A tryptophan near the N-terminus of the target, streptomycin adenyltransferase from Mycobacteriaceae, marked a binding site built from several helices and a loop bearing two phenylalanines. Every structure and binding outcome here came from structure prediction, and none was measured.

Target sequence: MHWGYAAALMCAKSLVREELWSAKLRDQDLKEELLRIIEWDHLLRYGTAHDIRYLGARMNSWMDADIRDELGECWGHFDAEDSVGALRRTVDLFTRLAIRAEAALGFKPFNHHLLHGEIDAILALREIQVHS

Starting binder, 93 residues: MLSKKELRKKYAKDQFEDFKKIFNDAAKEFEIKVAFNGSFSDDDRKEAEKTYSEMSKLYSKFSDIFIKNFAKSVSKPTVDKMYDLMEEFLLLL

Modelled complex:
């Protein structure tokens, strides 16, 4: 699940280069990891009797409403600035659920702060280029 | 319902399967970059080869740790080492 950060880093790099098609492809990889951590979160909280479907099928039936609402904020338009905002929201939701899963499984926290710092550093390059 | 030990093993297995996918994707991007960067300096080519070599070493170390510990419970020191290798690999991307 922590490998969602690989997709996030690559998405951020694509956005800095204004490669929107590549950014959406990497965003899809990140969304797959996000769905997997949502599934893990629900498995760990509700157990195996919870009716989780492959590829997000019937998510209105099994996914907590607050998580589903936040998930709805994770898509941007085909636009670099909007996609940066969506990426940040996606990473924040991913991290929160990963921390909760780690705690439930008794793993120490992964260094999420390090990866947030790396993503922010990459995205800051876009701000420099836009204002230069 | 799976035990906590079994859930920890399943979670670790999912991490390894993801790492295999990410390493394969990174290798493809590296090969494409080298191929389409073909008339550029020897220093650029050398640096790209060094980065791929480091990625390969980290993946191999992670794979070795996972294989040695797959039949056992995923212990705290094993998780610490796997996290270190994941962090190093992610910073190379």
């Amino acid at each position: 699940m922590h490998w969602g950060y690989a997709a996030a880093l690559m998405c951020a790099k694509s956005l800095v280069r204004e490669e929107l098609w590549s950014a959406k492809l990497r965003d899809q990889d990140l969304k797959e990891e996000l769905l997997r951590i949502i599934e893990w979160d629900h498995l760990l909280r509700y157990g195996t009797a919870h009716d989780i479907r492959y590829l997000g099928a019937r998510m209105n039936s099994w996914m907590d409403a607050d998580i589903r609402d936040e998930l709805g904020e994770c898509w941007g338009h085909f636009d670099a600035e909007d996609s940066v905002g969506a990426l940040r929201r996606t990473v924040d939701l991913f991290t929160r659920l990963a921390i909760r899963a780690e705690a439930a499984l008794g793993f120490k926290p992964f260094n999420h702060h390090l990866l947030h710092g790396e993503i922010d550093a990459i995205l800051a390059l876009r701000e420099i280029q836009v204002h230069s | 319902m799976l035990s906590k030990k079994e859930l920890r093993k399943k979670y670790a297995k999912d991490q390894f399967e993801d790492f295999k996918k990410i390493f394969n994707d990174a290798a493809k991007e590296f090969e494409i970059k080298v191929a389409f960067n073909g008339s550029f300096s020897d220093d650029d080519r050398k640096e790209a080869e060094k980065t791929y070599s480091e990625m390969s070493k980290l993946y191999s170390k992670f794979s070795d740790i996972f294989i040695k510990n797959f039949a056992k419970s995923v212990s705290k020191p094993t998780v610490d080492k796997m996290y270190d290798l994941m962090e190093e690999f992610l910073l190379l991307l």

In the starting model, the binder's helix 1 ran past target W40 and W3, while helix 3 lay against target F107, K108 and F110. Each candidate was made from the incumbent, the best design up to that point, and compared with it.

## Candidate 1: D80→N

D80→N left computed binding essentially unchanged. The aspartate, on helix 3, had formed a salt bridge with target K108. Asparagine still packed against that lysine but hydrogen-bonded to its backbone instead, suggesting an even trade. The starting design remained the incumbent.

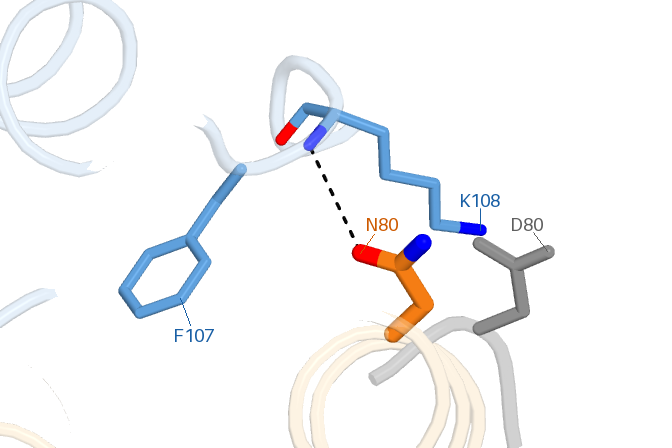
D80→N beside target F107 and K108, with the old side chain gray, the new one orange and target residues blue. Throughout, dashed lines are the polar contacts of just the one model drawn; some don't hold up in repeat predictions, and the text doesn't count them.

## Candidate 2: Q15→K

With Q15→K, computed binding went down. The glutamine, on helix 1, had hydrogen-bonded to target H2. Lysine gave up that bond, packed against target M1 and W3, and formed a salt bridge with target E33. The new charge pair apparently did not repay the loss of a neutral amide suited to the histidine.

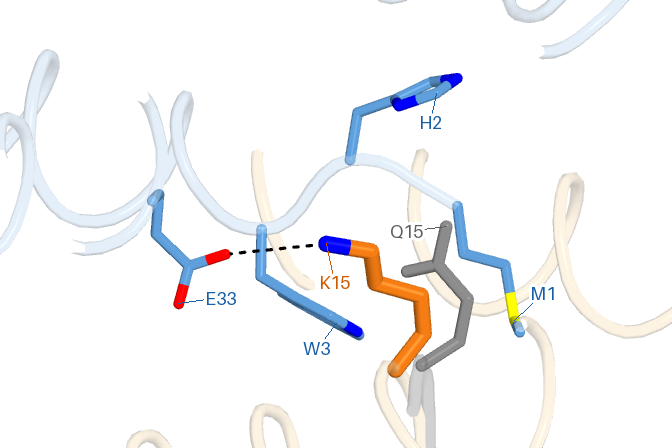
Q15→K with target M1, H2, W3 and E33.

## Candidate 3: K4→E, K21→L, F89→V

K4→E, K21→L and F89→V together scored far below the incumbent, and the complex could not be modelled reliably. Binder K4 had rested on target L105 and binder F89 on target W3, while K21 had no consistent partner. Reversing a charge or shrinking an aromatic side chain could each have hurt, but the effects were inseparable.

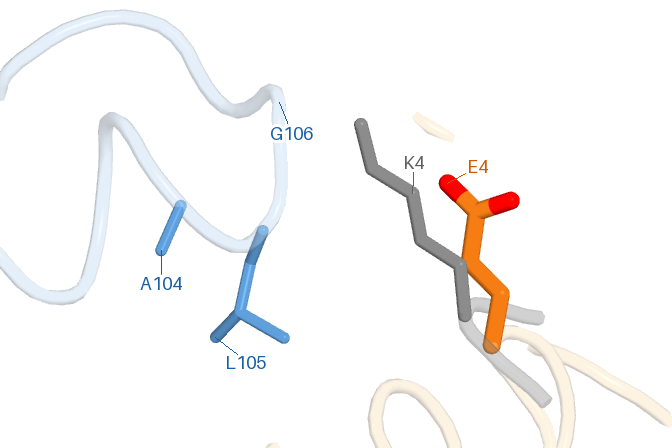
K4→E near target A104, L105 and G106.

## Candidate 4: K10→E, F19→K, Y83→D

The combination of K10→E, F19→K and Y83→D sent computed binding sharply down, leaving no trustworthy pose. Binder K10 had lain against target W40, F19 against target W3, and Y83 against target H2 and the K108–F110 loop. Putting charges where two aromatic rings had packed probably cost nonpolar contact, though no edit was isolated.

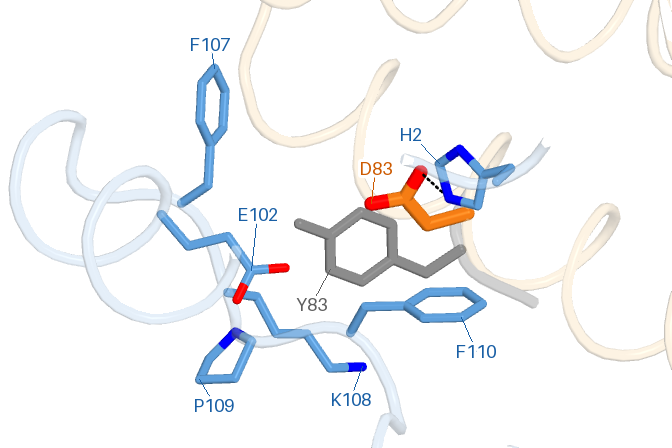
Y83→D among target H2, E102, F107, K108, P109 and F110.

## Candidate 5: K4→R, Y11→R, D14→S

Carrying K4→R, Y11→R and D14→S, this candidate scored far below the incumbent and could not be placed with confidence. Binder Y11 had nestled among target M1, H2, W40, L105 and F107, and binder D14 had hydrogen-bonded to target W40. Arginine seemed ill suited to that largely nonpolar pocket, and serine may have been too short for the bond. The edit at K4, beside target L105, could also have contributed.

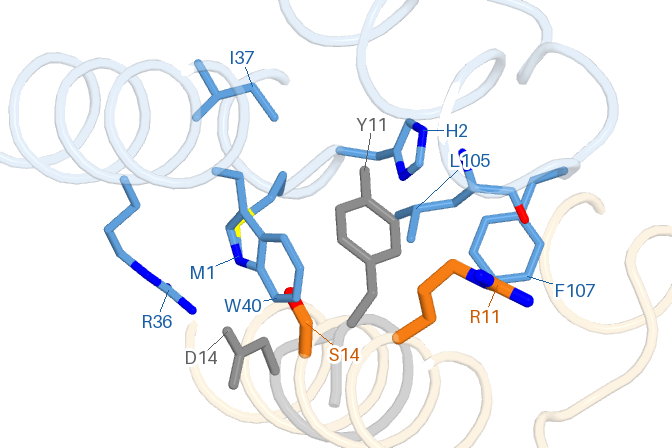
Y11→R and D14→S laid onto the earlier design's pose, with target M1, H2, R36, W40, L105 and F107.

## Candidate 6: E29→I

Computed binding fell with E29→I. The glutamate, on helix 1, had only grazed target M10 and R26, and isoleucine found no lasting partner. A weak attraction to the arginine may have been lost, but such marginal contacts explained little.

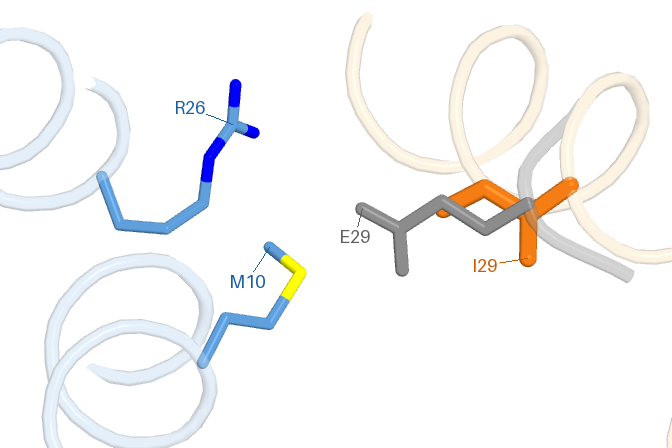
E29→I near target M10 and R26.

## Candidate 7: L91→H

L91→H scored below the incumbent. The leucine, near the end of helix 3, had packed against target E118. Histidine hydrogen-bonded to that glutamate and touched target L114, which binder E87 no longer reached. A hydrogen bond at the rim competes with water, so it may have been worth less than the leucine's packing.

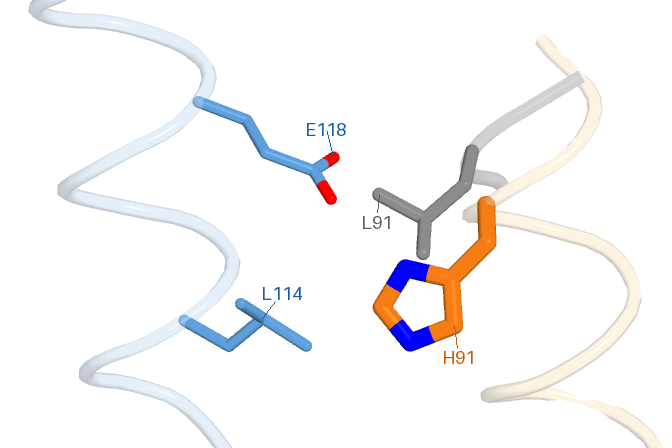
L91→H with target L114 and E118.

## Candidate 8: F19→L, V79→I, M86→Q

When F19→L, V79→I and M86→Q were combined, computed binding went down. Binder L19 still met target W3, and I79 still met target F107. At position 86, methionine had touched target H2, W3 and F110, whereas glutamine kept only W3. A polar amide among those rings was a plausible cause, although the other edits could not be cleared.

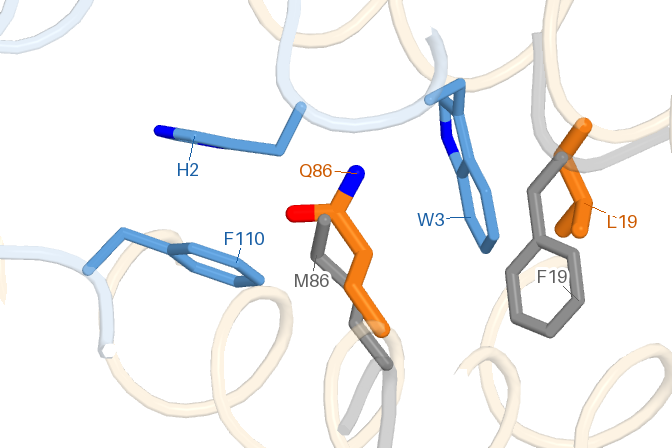
M86→Q and F19→L around target H2, W3 and F110.

## Candidate 9: K4→R, E29→M, M86→L

K4→R, E29→M and M86→L brought a large drop in computed binding. Binder R4 hydrogen-bonded to the backbone of target A104 in place of packing on L105, and M29 engaged nothing consistently. Binder L86 retained only target F110, while Y83 lost its packing on target K108 and P109. As with glutamine, the replacement at 86 covered less than methionine, though its share of the drop was unknown.

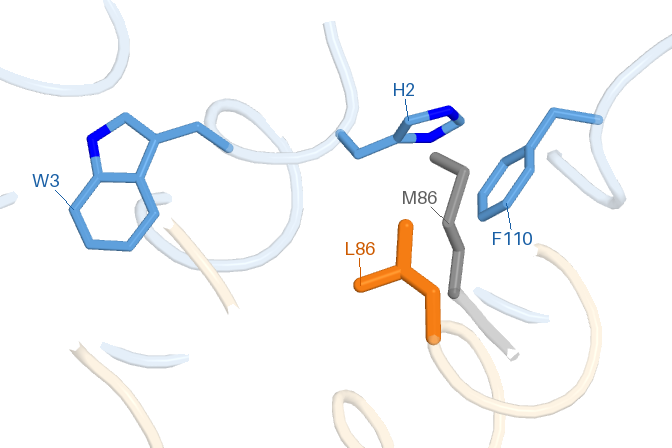
M86→L with target H2, W3 and F110.

## Candidate 10: K10→L, L91→N, L93→M

This candidate made K10→L, L91→N and L93→M, and scored below the incumbent. Binder L10 stayed on target W40. The terminal M93 kept the leucine's contacts with target A6 and K13 and added target M10. Binder N91, however, only brushed target L114 and E118. Lost packing there would agree with the histidine result, but remained an inference.

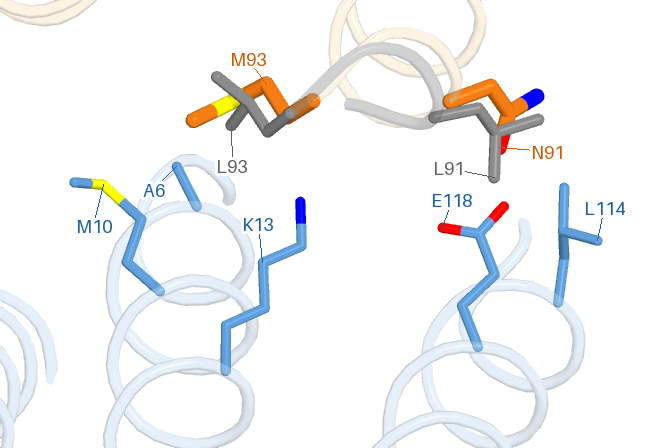
L93→M and L91→N with target A6, M10, K13, L114 and E118.

## Candidate 11: F19→I, D80→N, Y83→M

With F19→I, D80→N and Y83→M, computed binding went up. Binder I19 no longer held target W3, and N80 again bonded to the backbone of target K108. Binder M83 packed on target H2 and F110, giving up the tyrosine's contacts with K108 and P109. Elsewhere, binder L7 gained target L43 and L44, while K4 and R8 left target L105.

Asparagine may have taken over the tyrosine's backbone bond while flexible methionine preserved the nonpolar packing that aspartate could not have supplied. D80→N alone had been neutral, so the gain presumably needed at least one other edit. All three were carried forward in the new incumbent.

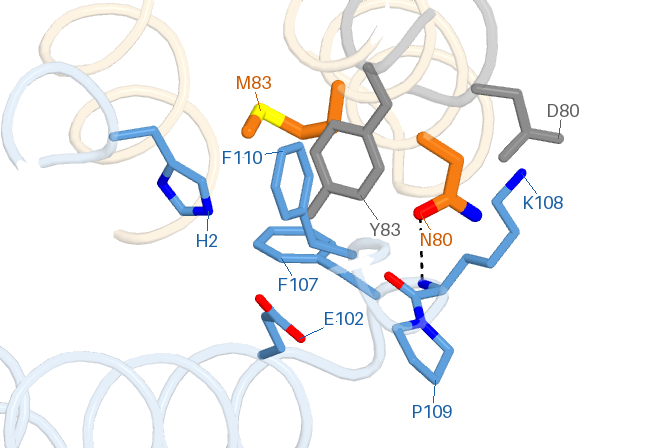
Y83→M and D80→N with target H2, E102, F107, K108, P109 and F110.

## Candidate 12: L90→E

L90→E scored far below the new incumbent, with no dependable model of the complex. The leucine, on helix 3, had sat among target Y5, A6 and L115. A carboxylate in that hydrophobic patch would probably have had to shed water with no countercharge to compensate.

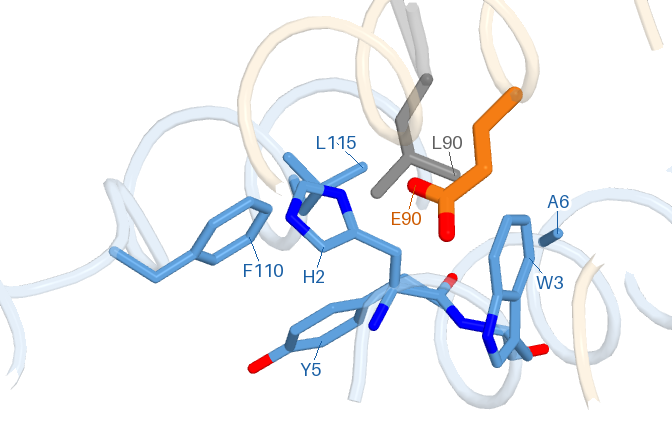
L90→E among target H2, W3, Y5, A6, F110 and L115.

## Candidate 13: K76→S

After K76→S, computed binding dropped steeply. In the incumbent, this helix 3 lysine lay across target G106 and F107. Serine held neither, the pose shifted, and binder L7 and K10 lost target L105 and L43, respectively. The lysine's long aliphatic stem may have steadied the binder against the loop.

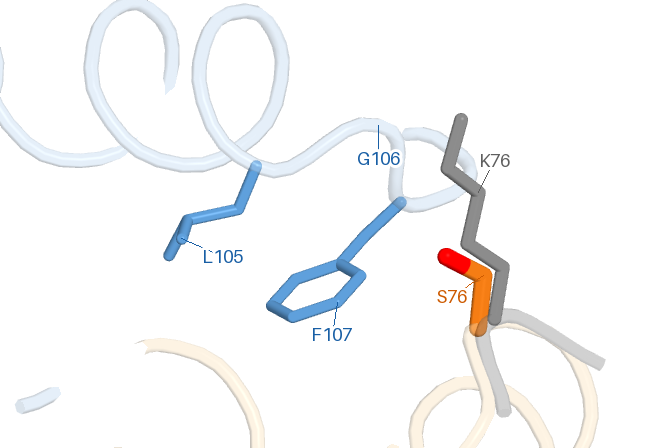
K76→S beside target L105, G106 and F107.

## Candidate 14: K21→V

K21→V took computed binding far down. Although unengaged in the starting design, this helix 1 lysine packed on target W3 in the incumbent. Valine made no stable contact, and binder Q15 lost its hydrogen bond to target H2. A short, branched side chain probably lacked the reach to cover the indole, and valine also favors helices less than lysine does.

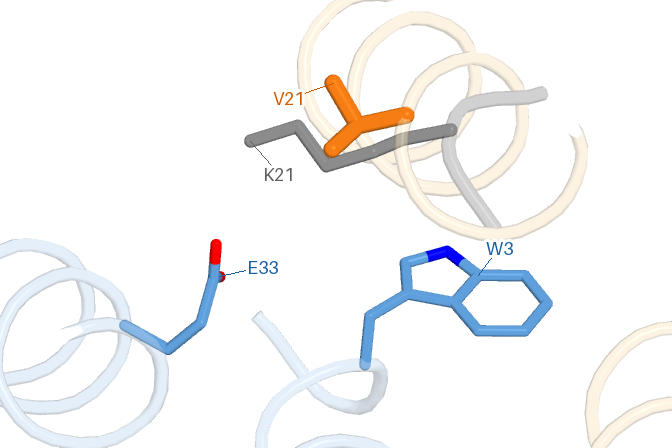
K21→V near target W3 and E33.

## Candidate 15: D14→V

The D14→V candidate scored far below the incumbent, and its placement was uncertain. The aspartate had hydrogen-bonded to target W40, which valine's side chain could not do. Together with the earlier candidate containing serine here, this suggested a need for an acceptor able to reach the indole NH.

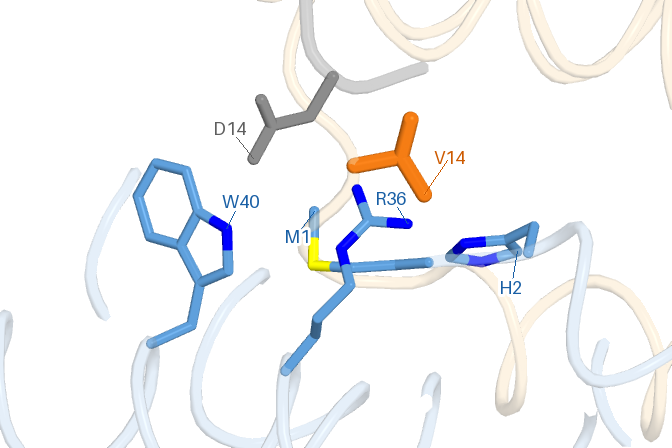
D14→V laid onto the earlier design's pose, with target M1, H2, R36 and W40.

## Candidate 16: D18→S, P77→D, D84→E

Computed binding declined with D18→S, P77→D and D84→E. Binder D18 had bonded to the backbone of target M1, H2 and W3 and paired with target R36, despite lying near target E33. Serine hydrogen-bonded to E33 and R36 but lost the backbone bonds and the salt bridge. Binder position 77 stayed out of contact and E84 kept the salt bridge to target K108, making D18→S the likeliest cause, though it was not tested alone.

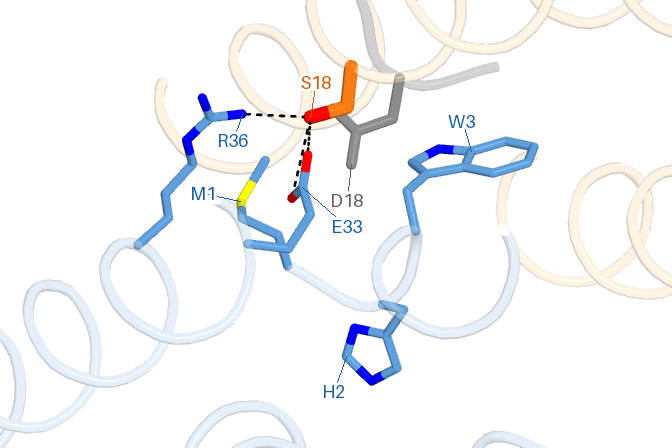
D18→S with target M1, H2, W3, E33 and R36.

## Candidate 17: L93→I

L93→I scored above the incumbent. The binder's terminal residue kept its backbone hydrogen bond to target K13, but its packing moved from target A6 to L9. Isoleucine's branching may have fitted that leucine better, whereas the methionine tried earlier, alongside other edits, had stayed on A6. The edit was kept.

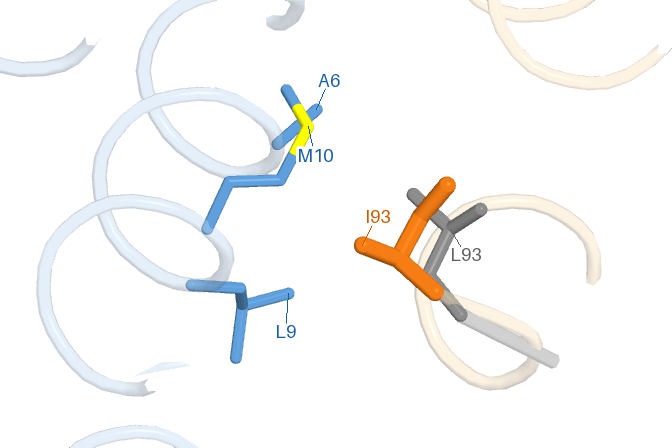
L93→I with target A6, L9 and M10.

## What the target wanted

The best design overall carried F19→I, D80→N, Y83→M and L93→I. Its computed binding was far above that of the start, and its interface was predicted with confidence.

Final sequence: MLSKKELRKKYAKDQFEDIKKIFNDAAKEFEIKVAFNGSFSDDDRKEAEKTYSEMSKLYSKFSDIFIKNFAKSVSKPTVNKMMDLMEEFLLLI

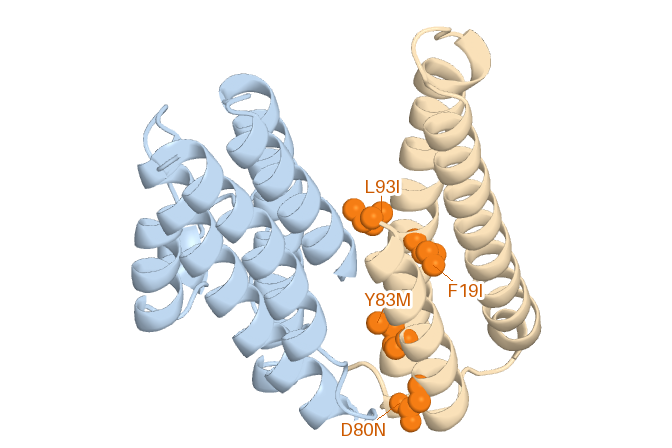
The final complex, with the target pale blue, the binder pale orange and side chains that differ from the start as orange spheres.

On the binder's helix 1, the predictions favored an acceptor at 14 for target W40, a neutral amide at 15 for target H2, and a long lysine at 21, which covered target W3 and finally paired with E33. With less certainty, since they were only edited in groups, they favored tyrosine at 11 between target W40 and F107, and aspartate at 18 for the target's N-terminal backbone and R36.

On helix 3, they favored a long side chain at 76 over target F107, leucine at 90 against target Y5, A6 and L115, and leucine at 91 beside target L114 and E118. Methionines at 83 and 86 against target H2 and F110, and asparagine at 80 for the K108 backbone, belonged to the preferred arrangement without being individually shown to help. Isoleucine suited the binder's terminus, against target L9.

The predictions argued against putting charge into the hydrophobic patch at 90, shortening the lysines at 21 and 76, or removing the acceptor at 14. New polar contacts at 15 and 91 came with lower computed binding, so an added salt bridge or hydrogen bond had to be weighed against what it displaced.